Point mutations in a minibinder directed at small nuclear ribonucleoprotein E

The target is a probable eukaryotic small nuclear ribonucleoprotein E, one of the Sm proteins that form a ring around spliceosomal RNAs. The site comprises β-strands with an exposed backbone edge, the adjoining loops and a neighboring helix.

Target sequence: MSFKGNPKVQKVMVQPINLIFRYLQNRSRVQVWLYENISLRIEGHIVGFDEYMNLVLDDAEEVYVKTRQRRNLGRIMLKGDNITLIQNVSPTKD

Starting minibinder, 67 residues: EEFIFISKKNLYKFLEKLRREYGSKEEVRGLGFEEIKKLLKKDKVFGQFSEEQLDVATDMFKEIIRQ

Backbone model:
């Protein structure tokens, strides 16, 4: 009956657009896990989004999961259909 | 570690894989929380999830198959 998961995580997943908007306002840095591509993730600051979860990321980097190598991409758009999971990786001091 | 979004698209694809294996959505509904979580751990995408992320994904999946 009751969930055993982290209550903060459960509440966050109920209203994803409001949380994305908060990340945009705070200039949070996020790491985006991709659809079916498990070898790399995209990390950057959210500077735009829409109702389809398309994201515009600034100062974006490819992050290769196994080697931890990074490659700068600059400003990119990610299609919402290619997003599996979004994590906040911002330092808390910002 | 905070996360805000798990794609329902990935969960629907996982449901399609299980429907093929179990024959129907009704039989997939018979799977318990721990059974579903173990199956998610074997999936290529969800296998990279933490235990906490898997717990959330499992709950979301059970809600999807209830409908």
């Amino acid at each position: 009956m009751s969930f055993k998961g982290n209550p903060k995580v459960q509440k966050v997943m109920v209203q994803p657009i409001n949380l994305i908007f908060r990340y945009l306002q705070n200039r949070s840095r996020v790491q985006v896990w991709l659809y079916e591509n498990i070898s790399l993730r995209i990390e950057g600051h959210i500077v735009g989004f829409d109702e389809y979860m398309n994201l515009v990321l600034d100062d974006a980097e490819e992050v290769y999961v196994k080697t931890r190598q990074r490659r700068n991409l600059g400003r990119i758009m990610l299609k919402g259909d290619n997003i599996t999971l979004i994590q906040n990786v911002s330092p808390t001091k910002d | 570690e905070e996360f805000i979004f798990i794609s329902k698209k990935n969960l629907y694809k996982f449901l399609e894989k299980l429907r093929r294996e179990y024959g129907s959505k009704e039989e997939v509904r018979g799977l318990g929380f721990e059974e579903i979580k173990k199956l998610l751990k074997k999936d290529k995408v969800f296998g990279q999830f933490s235990e906490e992320q898997l717990d959330v994904a499992t709950d979301m999946f059970k809600e999807i198959i209830r409908q």

All structures and binding effects are computed with a model, not measured. In the starting design, binder F5 and S7 form backbone hydrogen bonds with target I86 and T84. The binder's first helix lies against target Y35, and a later loop covers target W33 and I38. Each mutant is made from, and compared with, the baseline, meaning the best design up to that point.

(1) N10->A shortens a residue in the binder's first helix that rests against target Y35 and hydrogen bonds to target T84. The mutation is computed to be favorable and enters the baseline. Alanine gives up the hydrogen bond but touches both residues. Binder K13 also gains a hydrogen bond to the backbone of target D81, and binder V45 reaches Y35, while binder V56 leaves target M13. A small side chain probably lets the helix settle more closely.

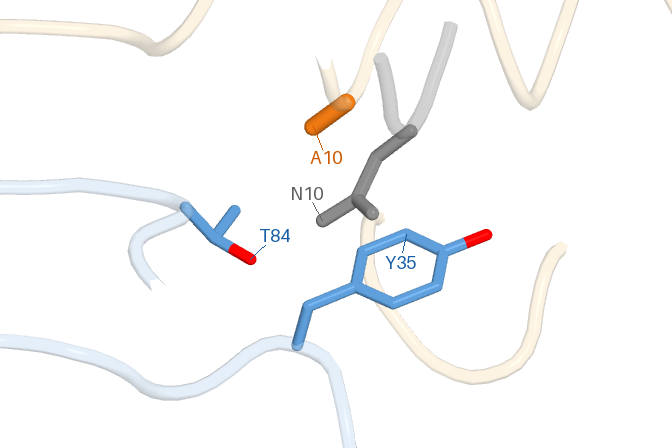
N10->A beside target Y35 and T84, with the old side chain in gray, the new one in orange and target residues in blue. In every panel, a dashed line is a polar contact in that particular model; the text counts only contacts that most of the models share.

(2) K13->T replaces a first-helix lysine that lies along target Y35 and donates a hydrogen bond to the backbone of target D81. The mutant scores below the baseline, so K13 stays. Threonine keeps the Y35 contact but loses the bond, presumably because it is too short to span the gap.

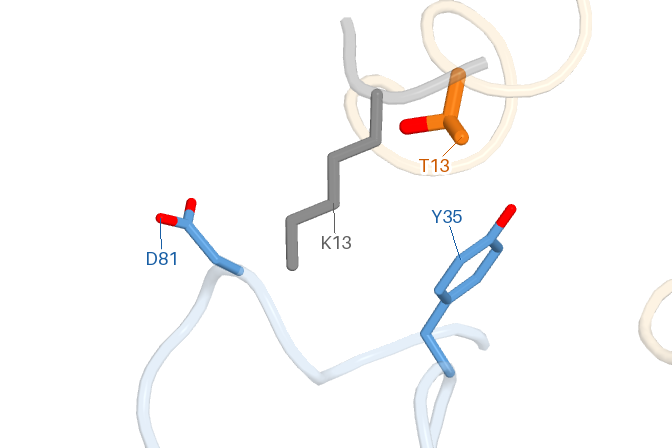
K13->T with target Y35 and D81.

(3) V45->Y puts a large aromatic ring at a binder loop position that contacts target Y35 and T84. It is predicted to destabilize the complex severely and is discarded. The model finds no reliable placement for this binder, so new contacts cannot be assigned. One plausible reading is that the space occupied by valine cannot hold tyrosine.

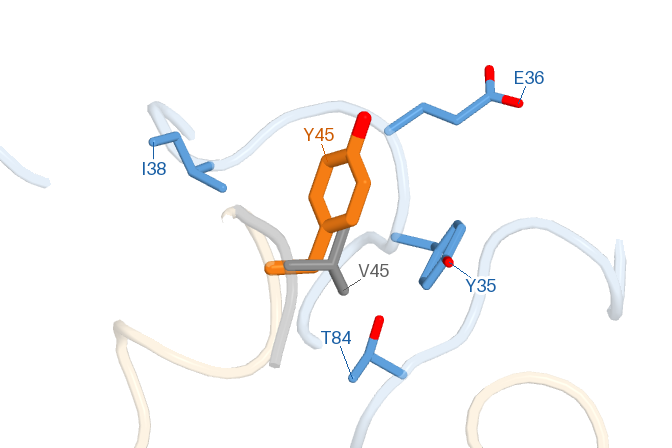
V45->Y with target Y35, E36, I38 and T84.

(4) Q48->W alters the same loop, where glutamine lies against target W33 and I38 and hydrogen bonds to target R41. By the model, the mutant is far less likely to bind, and Q48 is retained. The bound arrangement is too uncertain to interpret. Tryptophan lacks glutamine's oxygen for accepting a hydrogen bond from arginine, and its rigid bulk may crowd the surface.

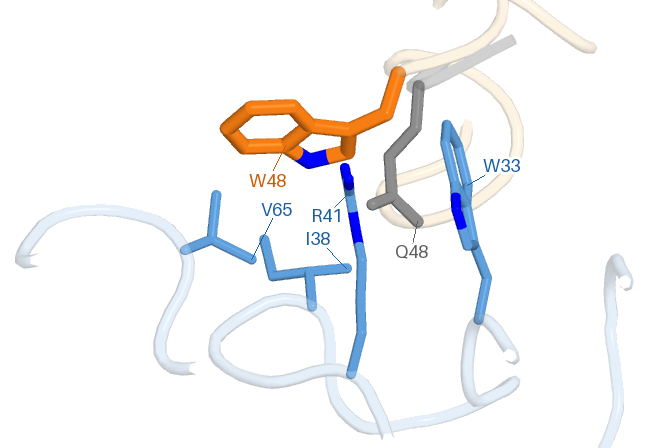
Q48->W among target W33, I38, R41 and V65.

(5) E52->L exchanges an acidic side chain for a hydrophobic one in the binder's fourth helix, at a position with no persistent target contact. The mutant scores about level with the baseline and is not adopted. Leucine also fails to engage the target, which suggests that the added hydrophobic surface has nothing to bury against.

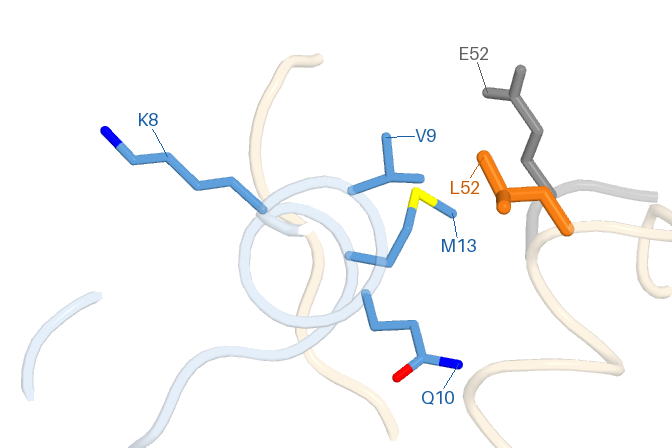
E52->L with target K8, V9, Q10 and M13.

(6) I6->W enlarges a binder residue that touches target L85 from the N-terminal segment running along the strand edge. The mutation is computed to be unfavorable, and I6 remains. The binder shifts, with tryptophan meeting target P16, M53 and I83 and its backbone pairing with target T84. Binder E2 picks up bonds to target R22, Y23 and N88, but binder F5 loses its contacts with target M53 and I86, including the backbone hydrogen bond. The tryptophan appears to compete for F5's site and pull the segment out of register, at a cost the new contacts do not repay.

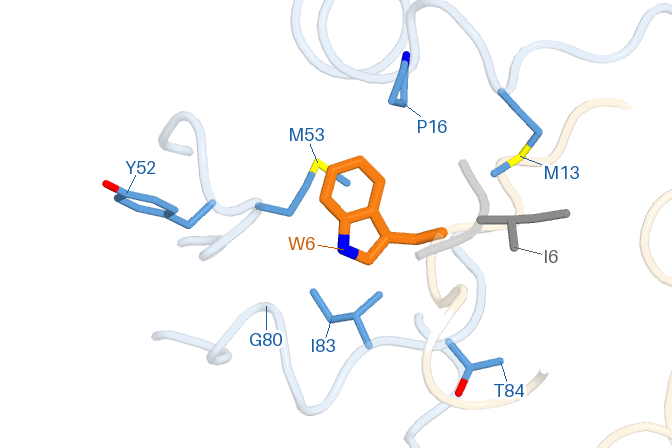
I6->W with target residues including P16, M53, I83 and T84.

(7) K44->D reverses the charge of a binder loop residue that leans on target I38. The predicted effect is essentially neutral, and the baseline keeps lysine. Aspartate only grazes I38, so neither the full contact nor the positive charge seems to contribute much here.

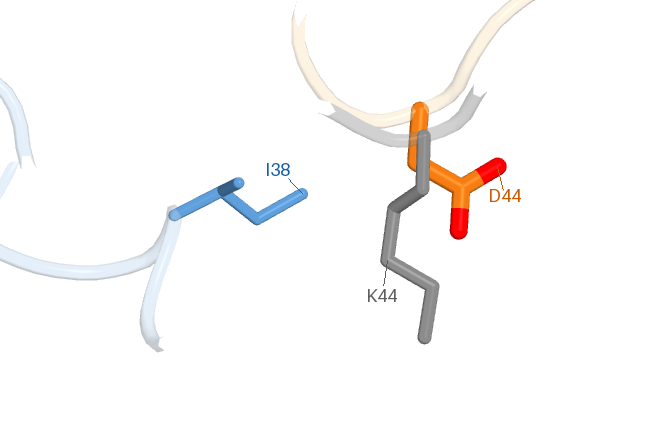
K44->D beside target I38.

(8) A10->T adds a hydroxyl and a methyl group to the binder alanine that sits against target Y35 and T84. This mutant is inferior by the score, leaving A10 in place. Threonine touches the same residues, while binder F3 and V45 gain contacts with target V12 and I38, respectively, so the contacts alone do not explain the decline. Since alanine also outperforms asparagine, its small size or its stronger helix preference may be responsible.

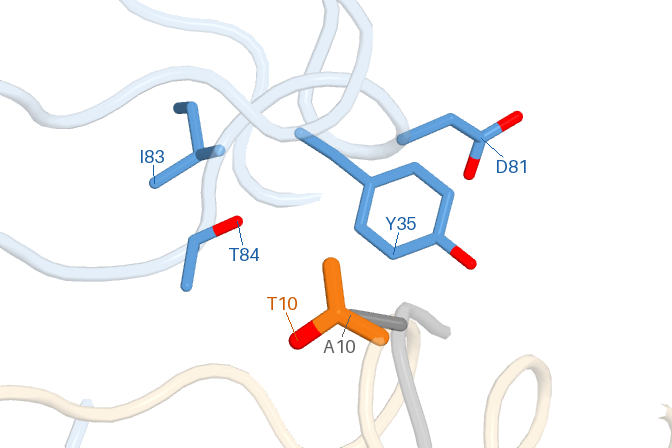
A10->T with target Y35, D81, I83 and T84.

(9) F5->V reduces a binder side chain that nestles among target M53, I83 and I86, at a position whose backbone pairs with I86. By the model, binding is about as likely as before, and F5 is kept. Valine preserves the backbone bond and the M53 and I86 contacts, and trades I83 for target P16 and L19. This nonpolar patch apparently does not require an aromatic ring.

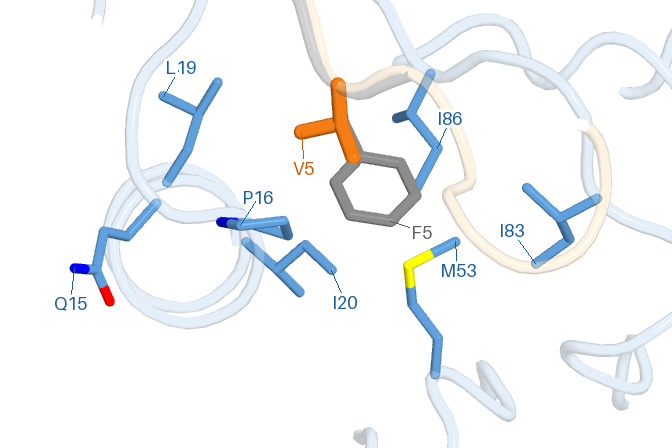
F5->V with target residues including P16, L19, M53, I83 and I86.

(10) F5->N places a polar amide where the phenyl ring meets target M53, I83 and I86. The mutant scores below the baseline and is set aside. Asparagine maintains the backbone bond and touches target P16, L19 and I86, but loses M53 and I83. Because the similarly sized valine is tolerated, polarity is the likelier problem: an amide sheds water here and finds few partners in return.

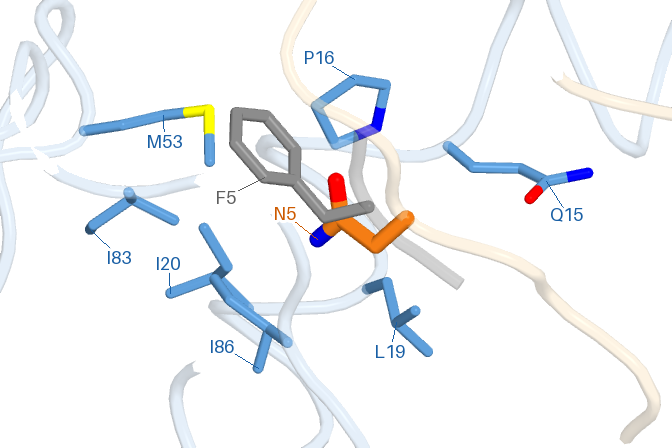
F5->N amid target P16, L19, I20, M53, I83 and I86.

(11) F5->E introduces a negative charge in place of the same ring, again facing target M53, I83 and I86. The change is predicted to destabilize the complex and is not carried forward. Glutamate touches target P16 and L19, and of the original interactions only the backbone bond survives. That bond persists in all three substitutions, so their differences probably reflect side-chain hydrophobicity, with only phenylalanine and valine engaging M53.

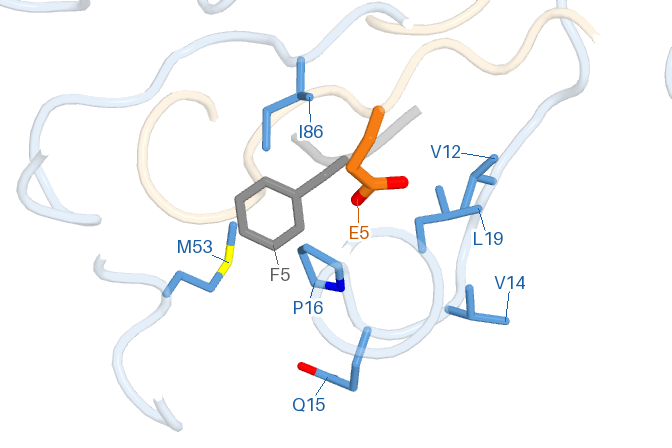
F5->E with target residues including P16, L19, M53 and I86.

(12) F49->W expands a binder loop aromatic that covers target W33, T84 and L85. The two designs are comparable by the score, and F49 stays. Tryptophan covers the same residues, while binder A10 loses target Y35 and binder Q48 loses target I38. The larger ring seems to fit, although any benefit may be offset by the loosening of nearby contacts.

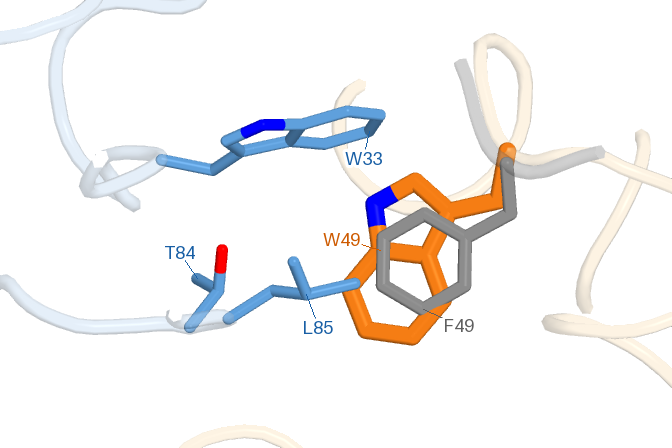
F49->W against target W33, T84 and L85.

(13) K13->R conserves the charge of the binder lysine that contacts target Y35 and the backbone of target D81. The mutation is computed to be unfavorable, so lysine is retained. Arginine makes both interactions, and binder I6 and K8 gain contacts with target Q15, leaving no obvious explanation in the contacts. Taken with the threonine result, this suggests that the position depends on lysine's particular reach and compact tip, beyond charge alone.

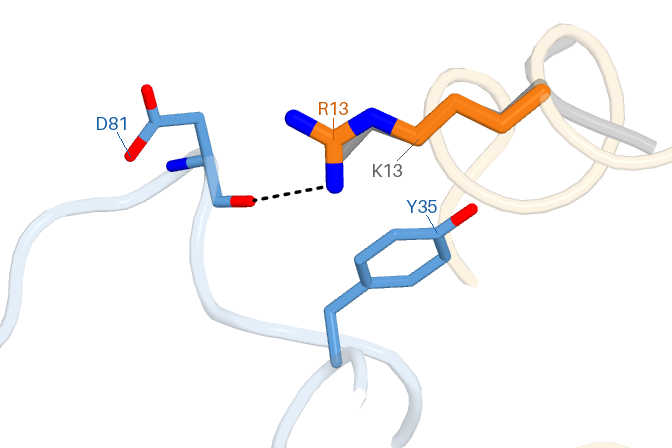
K13->R beside target Y35 and D81.

(14) Q53->R lengthens and charges a residue in the binder's fourth helix that touches target L85 and hydrogen bonds to target Q87. The mutant scores above the baseline and replaces it, carrying both A10 and R53. Arginine keeps the same partners, and the differences arise elsewhere. Binder K17 forms a salt bridge with target E36, binder V45 moves from target Y35 to E36, and binder A10 also leaves Y35. Binder D43 comes near E36 as well, a potentially repulsive pairing. The gain may come from this resettling around E36, since the contacts of R53 itself do not account for it.

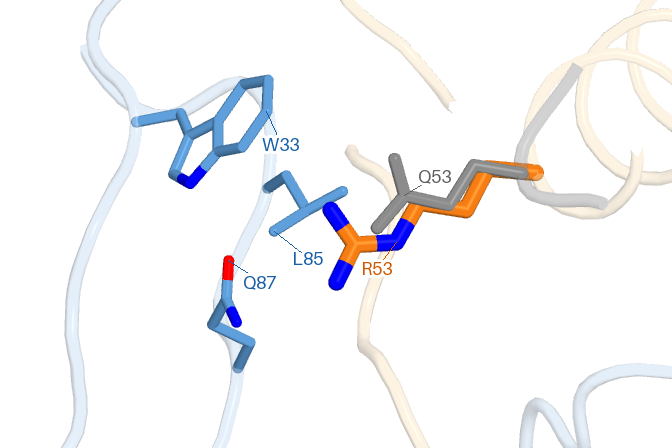
Q53->R with target W33, L85 and Q87.

(15) F3->E substitutes an acid for a phenylalanine near the binder's N terminus, which contacts target M13 and L19 and hydrogen bonds through its backbone to target Y23. The mutation is predicted to stabilize the complex and joins the baseline. Glutamate retains the L19 and Y23 interactions and adds a salt bridge to target R22. The M13 contact disappears, as do those of binder I4 and V56 with target V12. Unlike glutamate at position 5, this one finds a positive partner, which probably outweighs the lost nonpolar contacts.

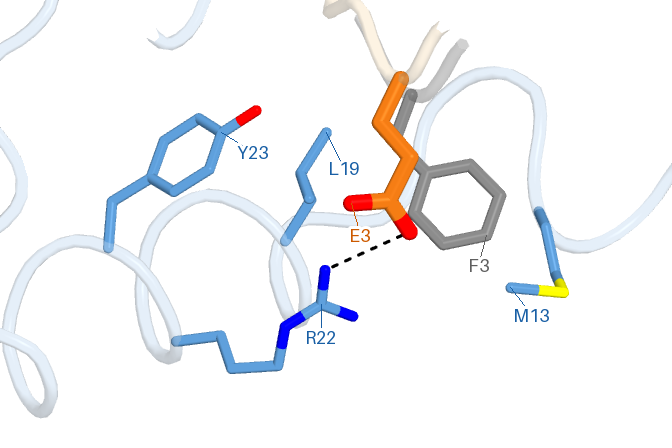
F3->E with target M13, L19, R22 and Y23.

(16) K9->T removes a lysine in the binder's first helix that lies against target D81 and forms a salt bridge with it. Predicted stability is about unchanged, and the baseline retains K9. Threonine makes only marginal contact with D81. The lost salt bridge therefore seems to be worth little, as is common when water competes for both charges.

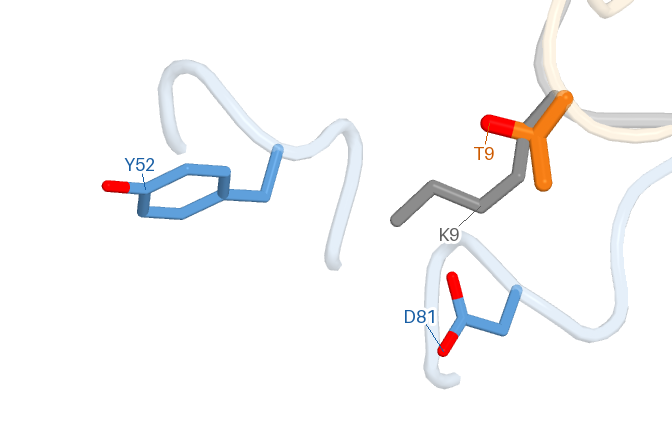
K9->T near target Y52 and D81.

(17) I4->V trims a binder residue that lightly brushes target V14, L19, L85, I86 and Q87. The mutation is computed to be roughly neutral and is not adopted. Valine sits more firmly against target V12, L85 and Q87. Binder V56 regains V12, while binder K44 loses target E36. These small exchanges may cancel, leaving either branched hydrophobic residue adequate.

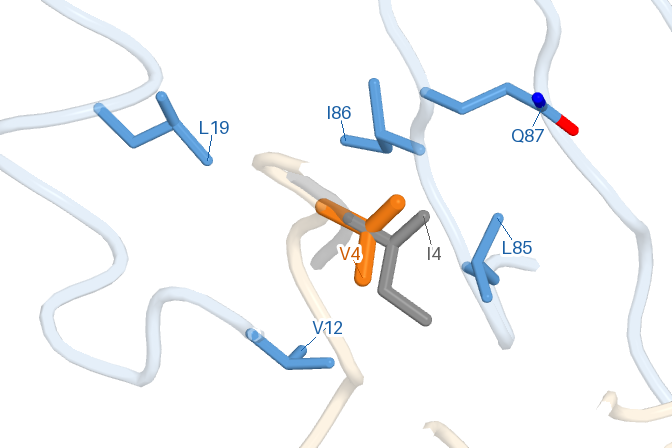
I4->V among target V12, L19, L85, I86 and Q87.

(18) G32->S adds a small polar side chain at a binder loop position that makes no sustained contact with the target. The mutant scores on a par with the baseline, which keeps glycine. Serine likewise stays clear of the target. Binder E3 loses its contact with target L19 at no evident cost, consistent with its salt bridge being the more useful interaction.

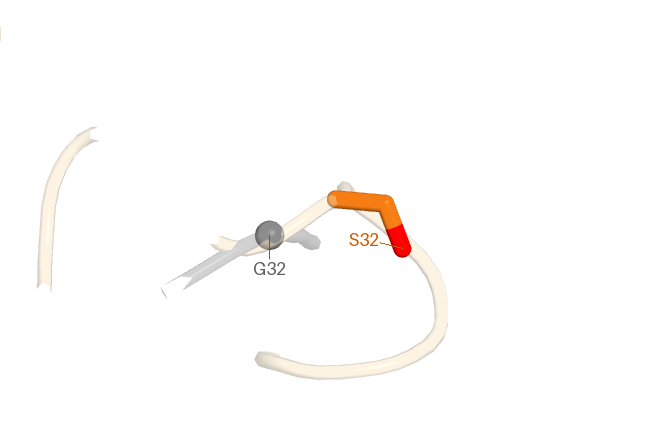
G32->S, with no target residue close enough to be drawn.

The best design overall is N10->A + Q53->R + F3->E. It scores far above the starting design, and its interface is predicted with confidence.

Final sequence: EEEIFISKKALYKFLEKLRREYGSKEEVRGLGFEEIKKLLKKDKVFGQFSEERLDVATDMFKEIIRQ

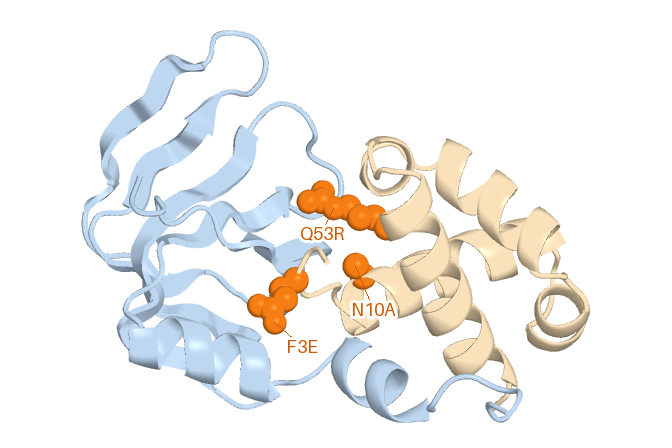
The whole final complex, with the target in pale blue, the binder in pale orange and the side chains that differ from the start as orange spheres.

For this target, the predictions favor a binder that pairs its backbone with the strand edge, through binder positions 5 and 7 at target I86 and T84, and covers the nonpolar surfaces on either side. Position 5 calls for a hydrophobic side chain against target M53 and I86, where phenylalanine and valine both serve. Position 49 accepts phenylalanine or tryptophan over target W33, T84 and L85. In the binder's first helix, the preferred residues among those tried are a small alanine at 10, facing target T84, and a lysine at 13 that runs along target Y35 to the backbone of D81.

Around this core, the predictions favor glutamate at binder position 3, opposite target R22, and arginine at 53, over target L85. The benefit of the arginine may be indirect, as it is accompanied by a salt bridge between binder K17 and target E36. Charge is not uniformly important, since the lysines at binder positions 9 and 44 can be replaced with little computed effect. The substitutions tried at 4, 32 and 52 also make little difference.

The changes to avoid, by the model, are polar or acidic residues at binder position 5, residues larger than alanine at 10, and threonine or arginine at 13. Bulky aromatics are disfavored at position 6, where tryptophan shifts the backbone pairing, and above all in place of binder V45 and Q48, where they cause the largest predicted losses.